# Tuning an antibody Fv against a bacterial four-helix bundle

A lone histidine is the only aromatic residue in the patch this antibody covers on its target, a bacterial four-helix bundle protein. The rest of this mostly helical site mixes charged, polar and aliphatic side chains. The structures and binding effects below may be plausible, but all are computed and none is measured.

Target: MSGPDPPIAGPIHSYRDLRVWQQAMTLAEACYRITRQFPKEELYGMTSQIRRAAASVPANIAEGRGRESRGEYIQFLRVAQGSLKELETHLILSHRITLTSVENVEPLLTQCEAVGKMLRALIRSLESGRK

Starting Fv: VH: EVQLQQSGPELVKPGASVKMSCKASGYDFLFSLMHWVKQKPGQGLEWIGYIGPEDGKTKYNEKFKGKATLTSDKSSSTAYMELSSLTSEDSAVYYCARTYLGPYWGQGTLVTVSA VL: DIVMTQSPATLSVTPGDRVSLSCRASQSISLYVHWYRQKSHESPRLLIKYATVLESGIPSRFSGSGSGSDFTLSINSVEPEDVGVYYCQNVFEAPFTFGSGTKLEIK

The predicted pose of the binder on its target:
Amino acid sequence: MSGPDPPIAGPIHSYRDLRVWQQAMTLAEACYRITRQFPKEELYGMTSQIRRAAASVPANIAEGRGRESRGEYIQFLRVAQGSLKELETHLILSHRITLTSVENVEPLLTQCEAVGKMLRALIRSLESGRK
Amino acid sequence: EVQLQQSGPELVKPGASVKMSCKASGYDFLFSLMHWVKQKPGQGLEWIGYIGPEDGKTKYNEKFKGKATLTSDKSSSTAYMELSSLTSEDSAVYYCARTYLGPYWGQGTLVTVSA
Amino acid sequence: DIVMTQSPATLSVTPGDRVSLSCRASQSISLYVHWYRQKSHESPRLLIKYATVLESGIPSRFSGSGSGSDFTLSINSVEPEDVGVYYCQNVFEAPFTFGSGTKLEIK
């Protein structure tokens, strides 16, 4: 199905039909792939932090989609935004402390930007439907 | 504001080399990969390769290995592409581009190889 | 190398028509495709990132769909300004190959 994600209402739909969730899952997969290259001593450090933040983005989108009110849905989408910014920060830091190179990080940050645009668009759509 | 300003058109003879530039402003040049793309007149787009300006690491499309050489100068925020052993097949517009924090393309550099 | 196959090569339409442009990758590339429009004498302009994410400033009549190896760019009501050549690009792995393009014309 093409087109923007539905804001609210109508029959209950699986969060898995949301484009922003699908994009966030693809981003999380990419983060898992890149962090396999990190040193083993980072398993409980930066690797864990990146993977946790990356997985949290789609998890919060799914949580929000499951809530009964538009306000709660928006709140979870804003938490997803926060997790996305945390992820961006960890990726930038990984480059700065030489855990990885710009050729690995820049594509991930570009994906983060794409997911961020989708989240903002969805939140704006939900807000324009409020009174 | 982010800008990618490319050098002007080049008219060159077969067998020669040409070096073109792409000057970046309005963002952190060192953090972003610079891509290069070829477009022959009336034809489609071909990805040439990229360079990471911070560390100078490159990746090339196999078709362009030996033809194109990508370099950069950190102090002037400028990426360069040199084309060697020019033939008429190299006559094209060449673009520099980056995608992080928005899609930015240079205006293109026209290279014309003529005897 | 991943081959991106676009069809049709040329599409002639009337303003207001809904159109769909096809792009097929020679292997699965998940959502890793970008779409561009290039007008005469201009640089390419990014329309869609990652198969479905509309770029800022691009009209909502444009949309993208598909995953895996089959991708579609749709314009739900073509306007005269939409003439140009549309390219899909593999962004899954280098070389980041482009399709041969679909030329969109107005009758």
């Amino acid at each position: 199905m093409s087109g923007p994600d539905p804001p609210i209402a109508g029959p209950i739909h699986s969060y898995r039909d949301l484009r922003v969730w699908q994009q966030a899952m693809t981003l999380a997969e990419a983060c898992y792939r890149i962090t396999r290259q990190f040193p083993k001593e980072e398993l409980y450090g930066m690797t864990s932090q990146i993977r946790r933040a990356a997985a949290s983005v789609p998890a919060n989108i799914a949580e929000g989609r499951g809530r009964e009110s538009r306000g709660e849905y928006i709140q979870f989408l804003r938490v997803a935004q926060g997790s996305l910014k945390e992820l961006e920060t960890h990726l930038i830091l990984s480059h700065r402390i030489t855990l990885t190179s710009v050729e690995n990080v820049e594509p991930l940050l570009t994906q983060c930007e794409a997911v961020g645009k989708m989240l903002r668009a969805l939140i704006r759509s939900l807000e324009s439907g409020r009174k | 504001e982010v800008q990618l300003q490319q050098s002007g058109p080049e008219l060159v003879k077969p067998g020669a080399s040409v070096k073109m530039s792409c000057k970046a402003s309005g963002y952190d040049f060192l953090f972003s990969l610079m891509h290069w793309v070829k477009q022959k007149p009336g034809q489609g787009l071909e990805w040439i390769g990229y360079i990471g300006p911070e560390d100078g690491k490159t990746k090339y499309n196999e078709k362009f290995k030996g033809k194109a050489t990508l370099t950069s100068d950190k102090s002037s925020s400028t990426a360069y592409m040199e084309l060697s052993s020019l033939t008429s097949e190299d006559s094209a517009v060449y673009y520099c581009a980056r995608t992080y924090l928005g899609p930015y393309w240079g205006q293109g550099t026209l290279v014309t190889v003529s005897a | 190398d991943i081959v991106m196959t676009q069809s049709p090569a040329t599409l002639s339409v009337t303003p207001g028509d809904r159109v769909s442009l096809s792009c097929r990758a020679s292997q699965s590339i998940s959502l890793y495709v970008h779409w561009y429009r290039q007008k005469s004498h201009e640089s390419p302009r990014l329309l869609i990132k990652y198969a479905t994410v509309l770029e800022s400033g691009i009209p909502s009549r444009f949309s993208g769909s598909g995953s895996g190896s089959d991708f579609t760019l749709s314009i739900n009501s073509v306007e005269p300004e939409d003439v140009g050549v549309y390219y899909c690009q593999n962004v899954f792995e280098a070389p980041f190959t482009f399709g041969s393009g679909t030329k969109l014309e107005i009758k």

H: and L: mark the antibody's heavy and light chains, and unprefixed residues belong to the target. Numbering runs sequentially along each chain. Initially, the heavy chain covers His95 and the stretch from Val102 to Leu109, while the light chain reaches Arg19, Gln23 and Thr110 through Met118. Each design is built on, and compared with, the best so far, called the template.

## The light-chain loops and CDR-H3

H:L101R/L:Y50N is a far poorer predicted binder than the starting Fv. In the template, H:Leu101 in CDR-H3 only grazes Glu113, whereas L:Tyr50 in CDR-L2 lies against Thr110, Gln111 and Ala114 and hydrogen-bonds to Gln23 through its backbone. The variant has no reliable pose, and this design alone cannot say which swap is responsible.

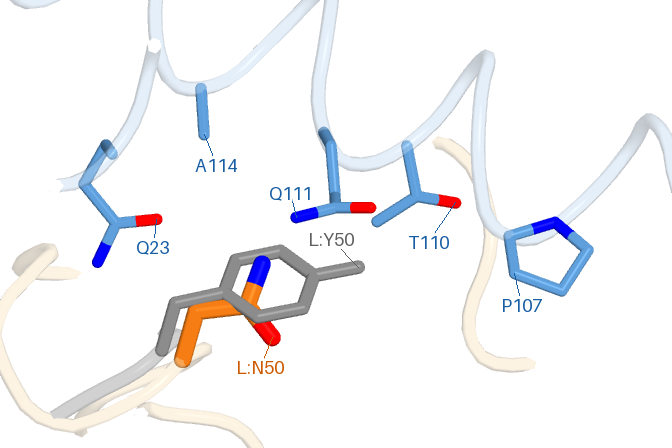
L:Y50N beside Gln23, Thr110, Gln111 and Ala114, with the old side chain gray, the new one orange and target residues blue. Only one of the repeated predictions is pictured each time, with dashes for its possible hydrogen bonds; a bond that most other predictions lack is treated as absent in the text.

With L:L31P/L:V53F, the modelled interaction gets much weaker. L:Leu31 in CDR-L1 had rested on Gln22 and Gln23, and L:Val53 in CDR-L2 on Gln23, Ala114 and Met118. Again no trustworthy pose emerges. Proline may strain its loop, or phenylalanine may overfill the valine's space.

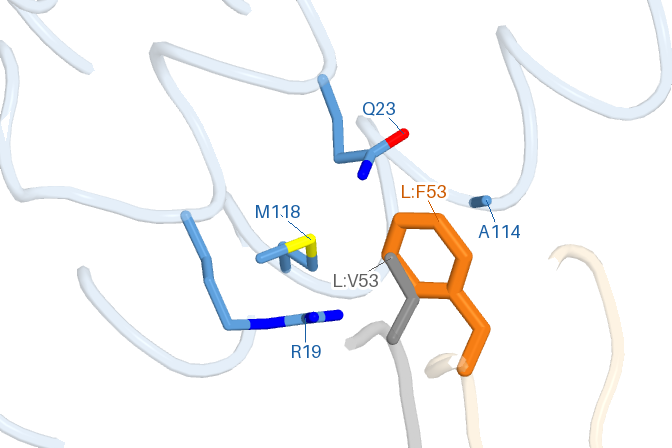
L:V53F with Arg19, Gln23, Ala114 and Met118.

L:Y50N alone is predicted to bind far worse, and it also lacks a dependable pose. This swap is therefore enough to account for the first result. Asparagine is short and polar, and probably cannot replace a broad ring lying across a helix.

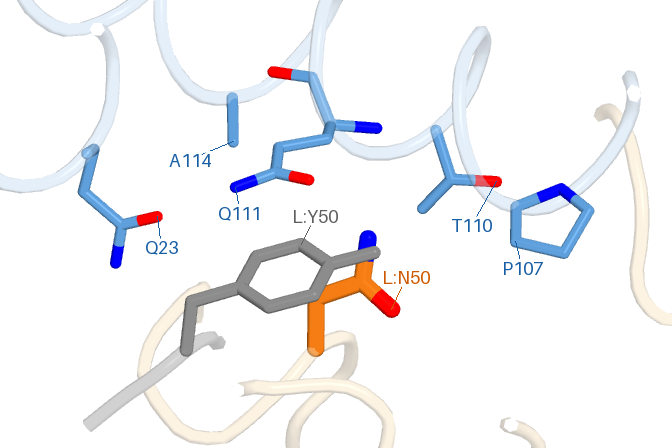
L:Y50N on its own, near Gln23, Pro107, Thr110, Gln111 and Ala114.

H:T99L is a better predicted binder and becomes the template. The contacts don't explain why: the CDR-H3 threonine only brushed Thr110, the leucine makes no consistent contact with the target, and H:Leu33 stops packing on Glu106. An indirect effect on the loop's shape is one possibility.

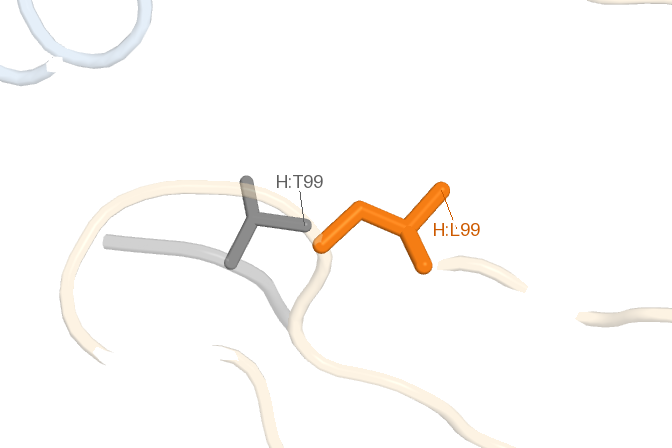
H:T99L, with the old binder laid onto the new pose and no target residue near enough to draw.

L:L31P by itself is predicted to bind worse. Proline keeps the leucine's contact with Gln23 and adds Thr26, so lost contact is not the obvious cause. Its rigid backbone may suit CDR-L1 poorly. The drop is smaller than with L:L31P/L:V53F, which hints that phenylalanine added to that loss, though the templates differ.

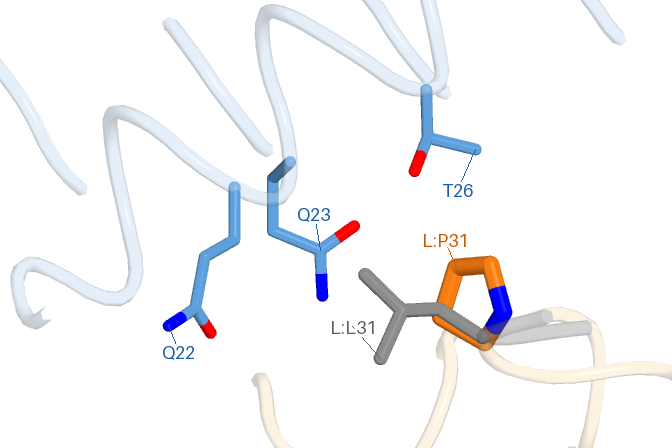
L:L31P next to Gln22, Gln23 and Thr26.

H:Y100R/H:L101G leaves predicted binding about the same, so the template stays. H:Tyr100 had covered Glu106, Pro107 and Thr110, and H:Leu101 had covered Glu106, Leu109 and Thr110, with a backbone hydrogen bond to Thr110. Arginine now lies along Glu106 and Leu109 and forms a salt bridge with Glu113, which glycine scarcely reaches. The new charge pair may offset the lost packing.

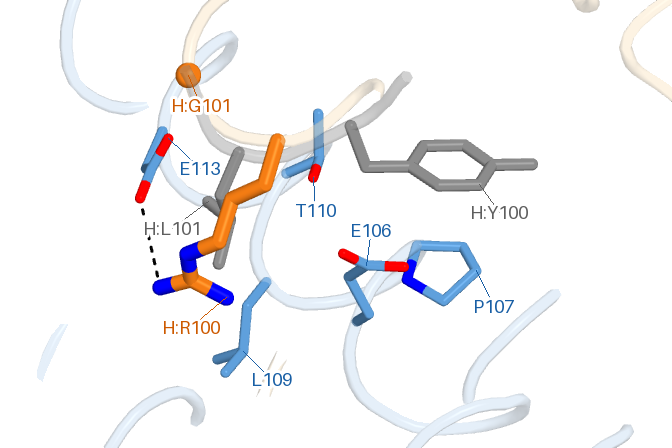
H:Y100R/H:L101G among Glu106, Pro107, Leu109, Thr110 and Glu113.

## The two ends of the site

The modelled interaction gets stronger with H:G52N/L:T52E, and both swaps are carried forward. In CDR-H2, asparagine replaces a glycine that hardly met Val102 and hydrogen-bonds to Glu103, while H:Tyr50 loses its own bond to that residue. In CDR-L2, glutamate keeps the threonine's Arg19 packing and Gln23 hydrogen bond, adding a salt bridge to Arg19 and contact with Met118. An acid beside arginine is an appealing explanation, but the pair shares the credit.

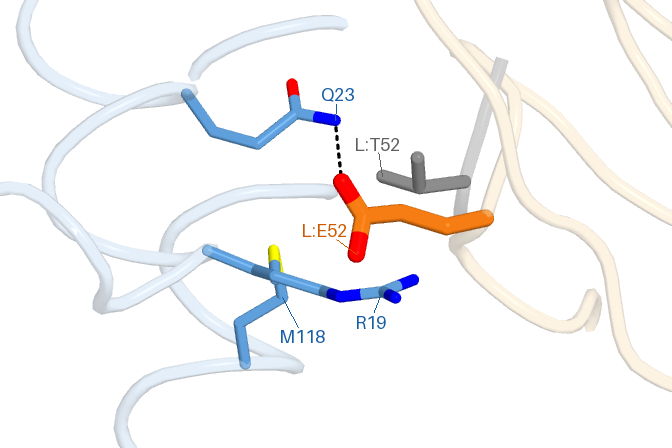
L:T52E with Arg19, Gln23 and Met118.

H:L30G makes no real difference to predicted binding and is not kept. Leucine and glycine alike only skim Val102, so this CDR-H1 side chain seems to contribute little.

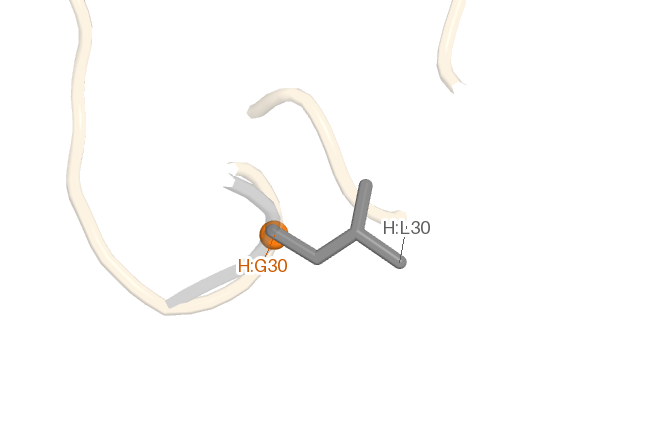
H:L30G, with no target residue close enough to show.

H:N52V is an equally good predicted binder, and the template keeps asparagine. Valine gives up the Glu103 hydrogen bond and leans on Val102, while H:Tyr50 bonds to Glu103 again. The asparagine's bond thus looks replaceable.

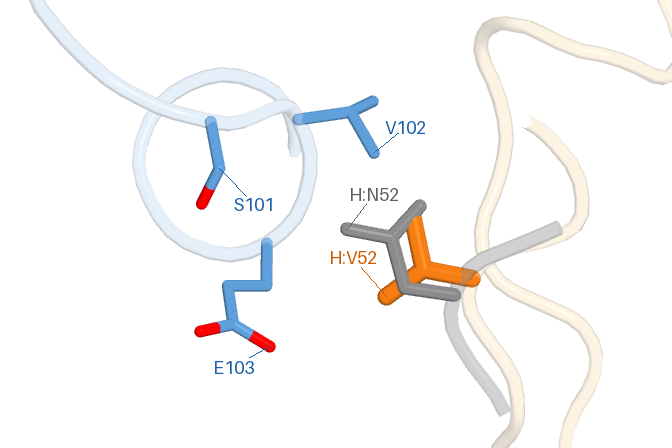
H:N52V beside Ser101, Val102 and Glu103.

## CDR-L2 and the adjoining framework

L:Y50H is predicted to bind much worse. Histidine retains the backbone bond to Gln23 and the packing on Thr110 and Gln111. It loses Ala114, along with a hydrogen bond that tyrosine makes to the Pro107 backbone in this template. A smaller aromatic ring apparently lacks the reach.

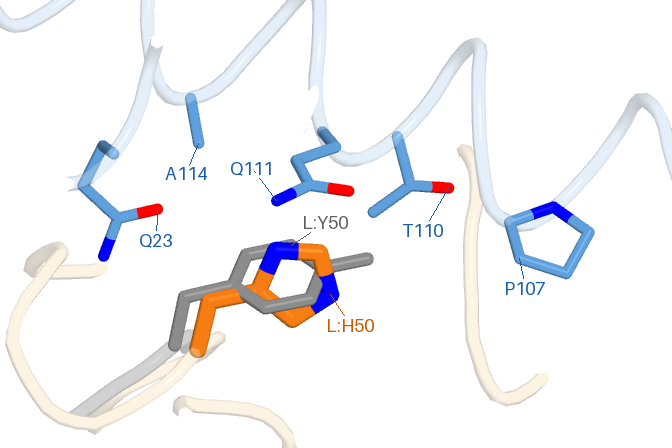
L:Y50H amid Gln23, Pro107, Thr110, Gln111 and Ala114.

L:K49Q is predicted to bind better and joins the template. This framework lysine formed a salt bridge with Glu113 but also sat close to the positive Lys117. Glutamine has neither interaction and merely grazes Thr110, while H:Leu101 picks up packing on Glu106. Relieving the repulsion may be worth more than the bridge, so check every charge near an ion pair.

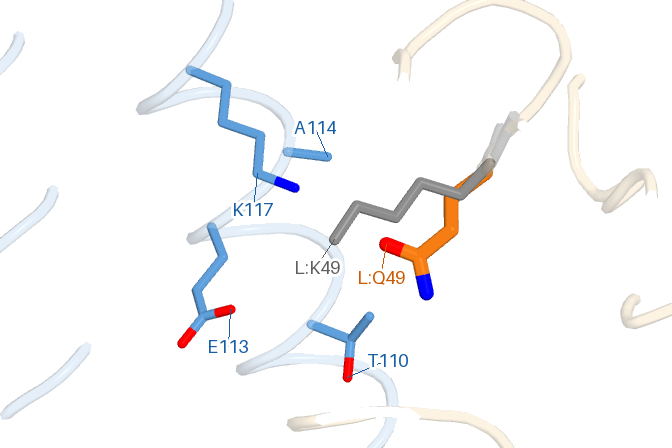
L:K49Q near Thr110, Glu113, Ala114 and Lys117.

With L:Y50L, the modelled interaction gets far weaker. Like histidine, leucine holds on to Gln23, Thr110 and Gln111 but misses Ala114 and the Pro107 bond. Polar, smaller aromatic and aliphatic replacements all do badly, suggesting that tyrosine's long ring and hydroxyl fit this spot particularly well.

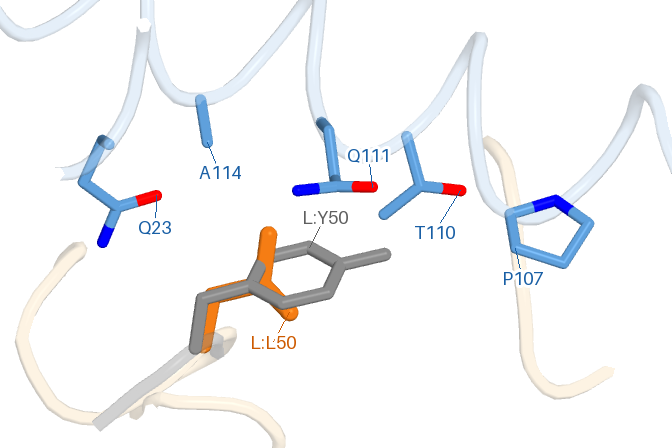
L:Y50L amid Gln23, Pro107, Thr110, Gln111 and Ala114.

## The heavy chain from His95 to Thr110

H:Y100F leaves the modelled interaction essentially unchanged and is not adopted. Phenylalanine covers Glu106, Pro107 and Thr110 just as tyrosine does, so this hydroxyl appears dispensable.

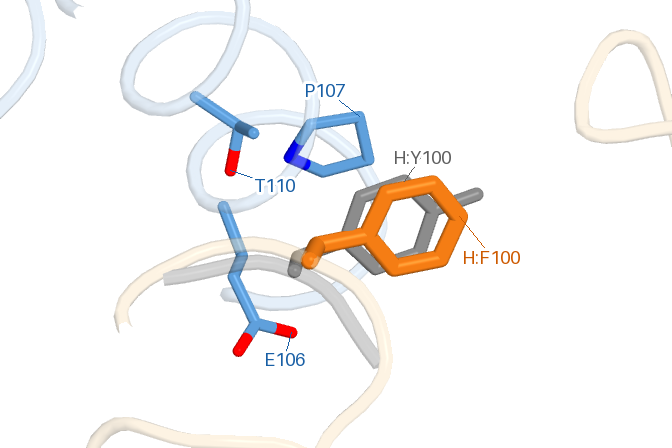
H:Y100F against Glu106, Pro107 and Thr110.

H:F31L/H:Y100E is a much poorer predicted binder. The swaps remove one ring from His95 and Leu109 in CDR-H1 and another from Glu106, Pro107 and Thr110, and no credible pose remains. Lost packing could be responsible, as could an acid placed near Glu106, but the two swaps cannot be separated.

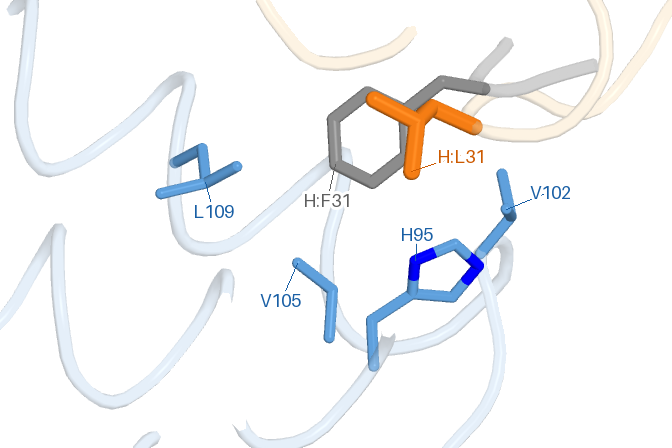
H:F31L with His95, Val102, Val105 and Leu109, the variant laid onto the earlier design's pose.

H:N52F/L:L54S is predicted to bind far worse. Asparagine, by now only brushing Ser101 and Val102, gives way to a ring pressed against His95 and Val102. Hydrogen bonds from H:Ser32 to Glu106 and from H:Glu54 to His95 disappear. Since valine is tolerated here, the extra bulk may be displacing these neighbours. Both L:Leu54 and its serine replacement hardly reach Lys117, but that swap could still disturb CDR-L2.

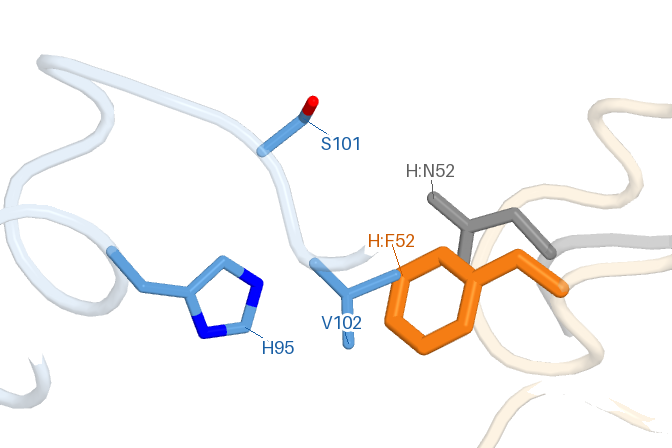
H:N52F beside His95, Ser101 and Val102.

The modelled interaction gets much weaker with H:L33K/H:L101F. Lysine in CDR-H1 keeps the Glu103 packing and the backbone bond to Glu106, and adds a salt bridge to Glu106, but loses Val102. Phenylalanine keeps the backbone bond to Thr110 yet no longer packs against it. Either leucine may simply fit better, and the new bridge does not rescue the pair.

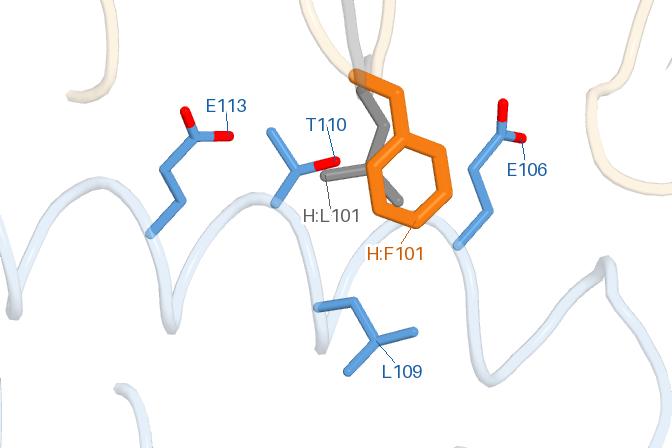
H:L101F with Glu106, Leu109, Thr110 and Glu113.

## The edge at Lys117

L:S56D is predicted to bind about as well as the template and is not retained. Serine in CDR-L2 was only just in reach of Lys117, and aspartate forms a salt bridge with it. The bridge may add little because L:Glu55 already pairs with that lysine in the template.

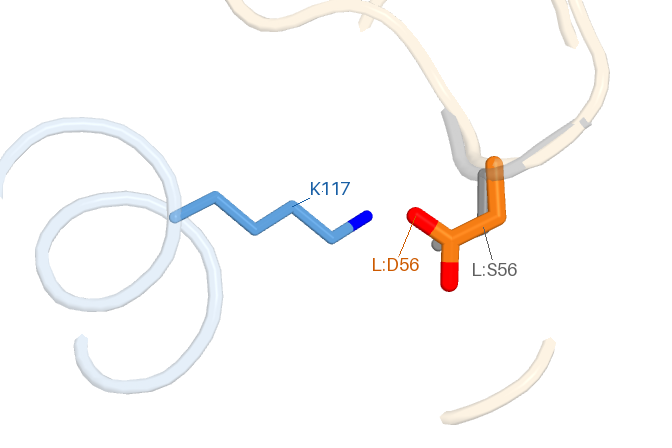
L:S56D next to Lys117.

## What the target wants

The best design carries H:G52N/H:T99L/L:K49Q/L:T52E. It is a far better predicted binder than the starting Fv, with a confidently modelled interface.

Final Fv: VH: EVQLQQSGPELVKPGASVKMSCKASGYDFLFSLMHWVKQKPGQGLEWIGYINPEDGKTKYNEKFKGKATLTSDKSSSTAYMELSSLTSEDSAVYYCARLYLGPYWGQGTLVTVSA VL: DIVMTQSPATLSVTPGDRVSLSCRASQSISLYVHWYRQKSHESPRLLIQYAEVLESGIPSRFSGSGSGSDFTLSINSVEPEDVGVYYCQNVFEAPFTFGSGTKLEIK

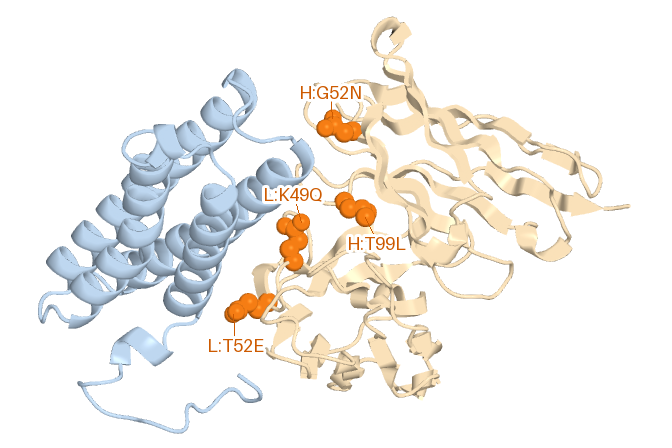
The final complex, with the target pale blue, the binder pale orange and side chains that differ from the start as orange spheres.

On the light chain, the predictions most clearly favor L:Tyr50, spanning Pro107, Thr110, Gln111 and Ala114. They also favor neutral glutamine over lysine at L:49, and leucine over proline at L:31. The best model has an acid at L:52 facing Arg19, though that swap is only tested in a pair, and a compact L:Val53 against Ala114, Lys117 and Met118.

On the heavy chain, the predictions favor leucine at H:99 and accept either tyrosine or phenylalanine at H:100. Asparagine or valine suits H:52. The packing of H:Phe31, H:Leu33 and H:Leu101 looks worth preserving, as do the hydrogen bonds of H:Ser32 and H:Glu54, though this rests on paired swaps.

Above all, avoid shrinking L:Tyr50. Be wary of bulky rings at H:52 or L:53 and of an acid at H:100, and don't assume that another salt bridge will improve predicted binding.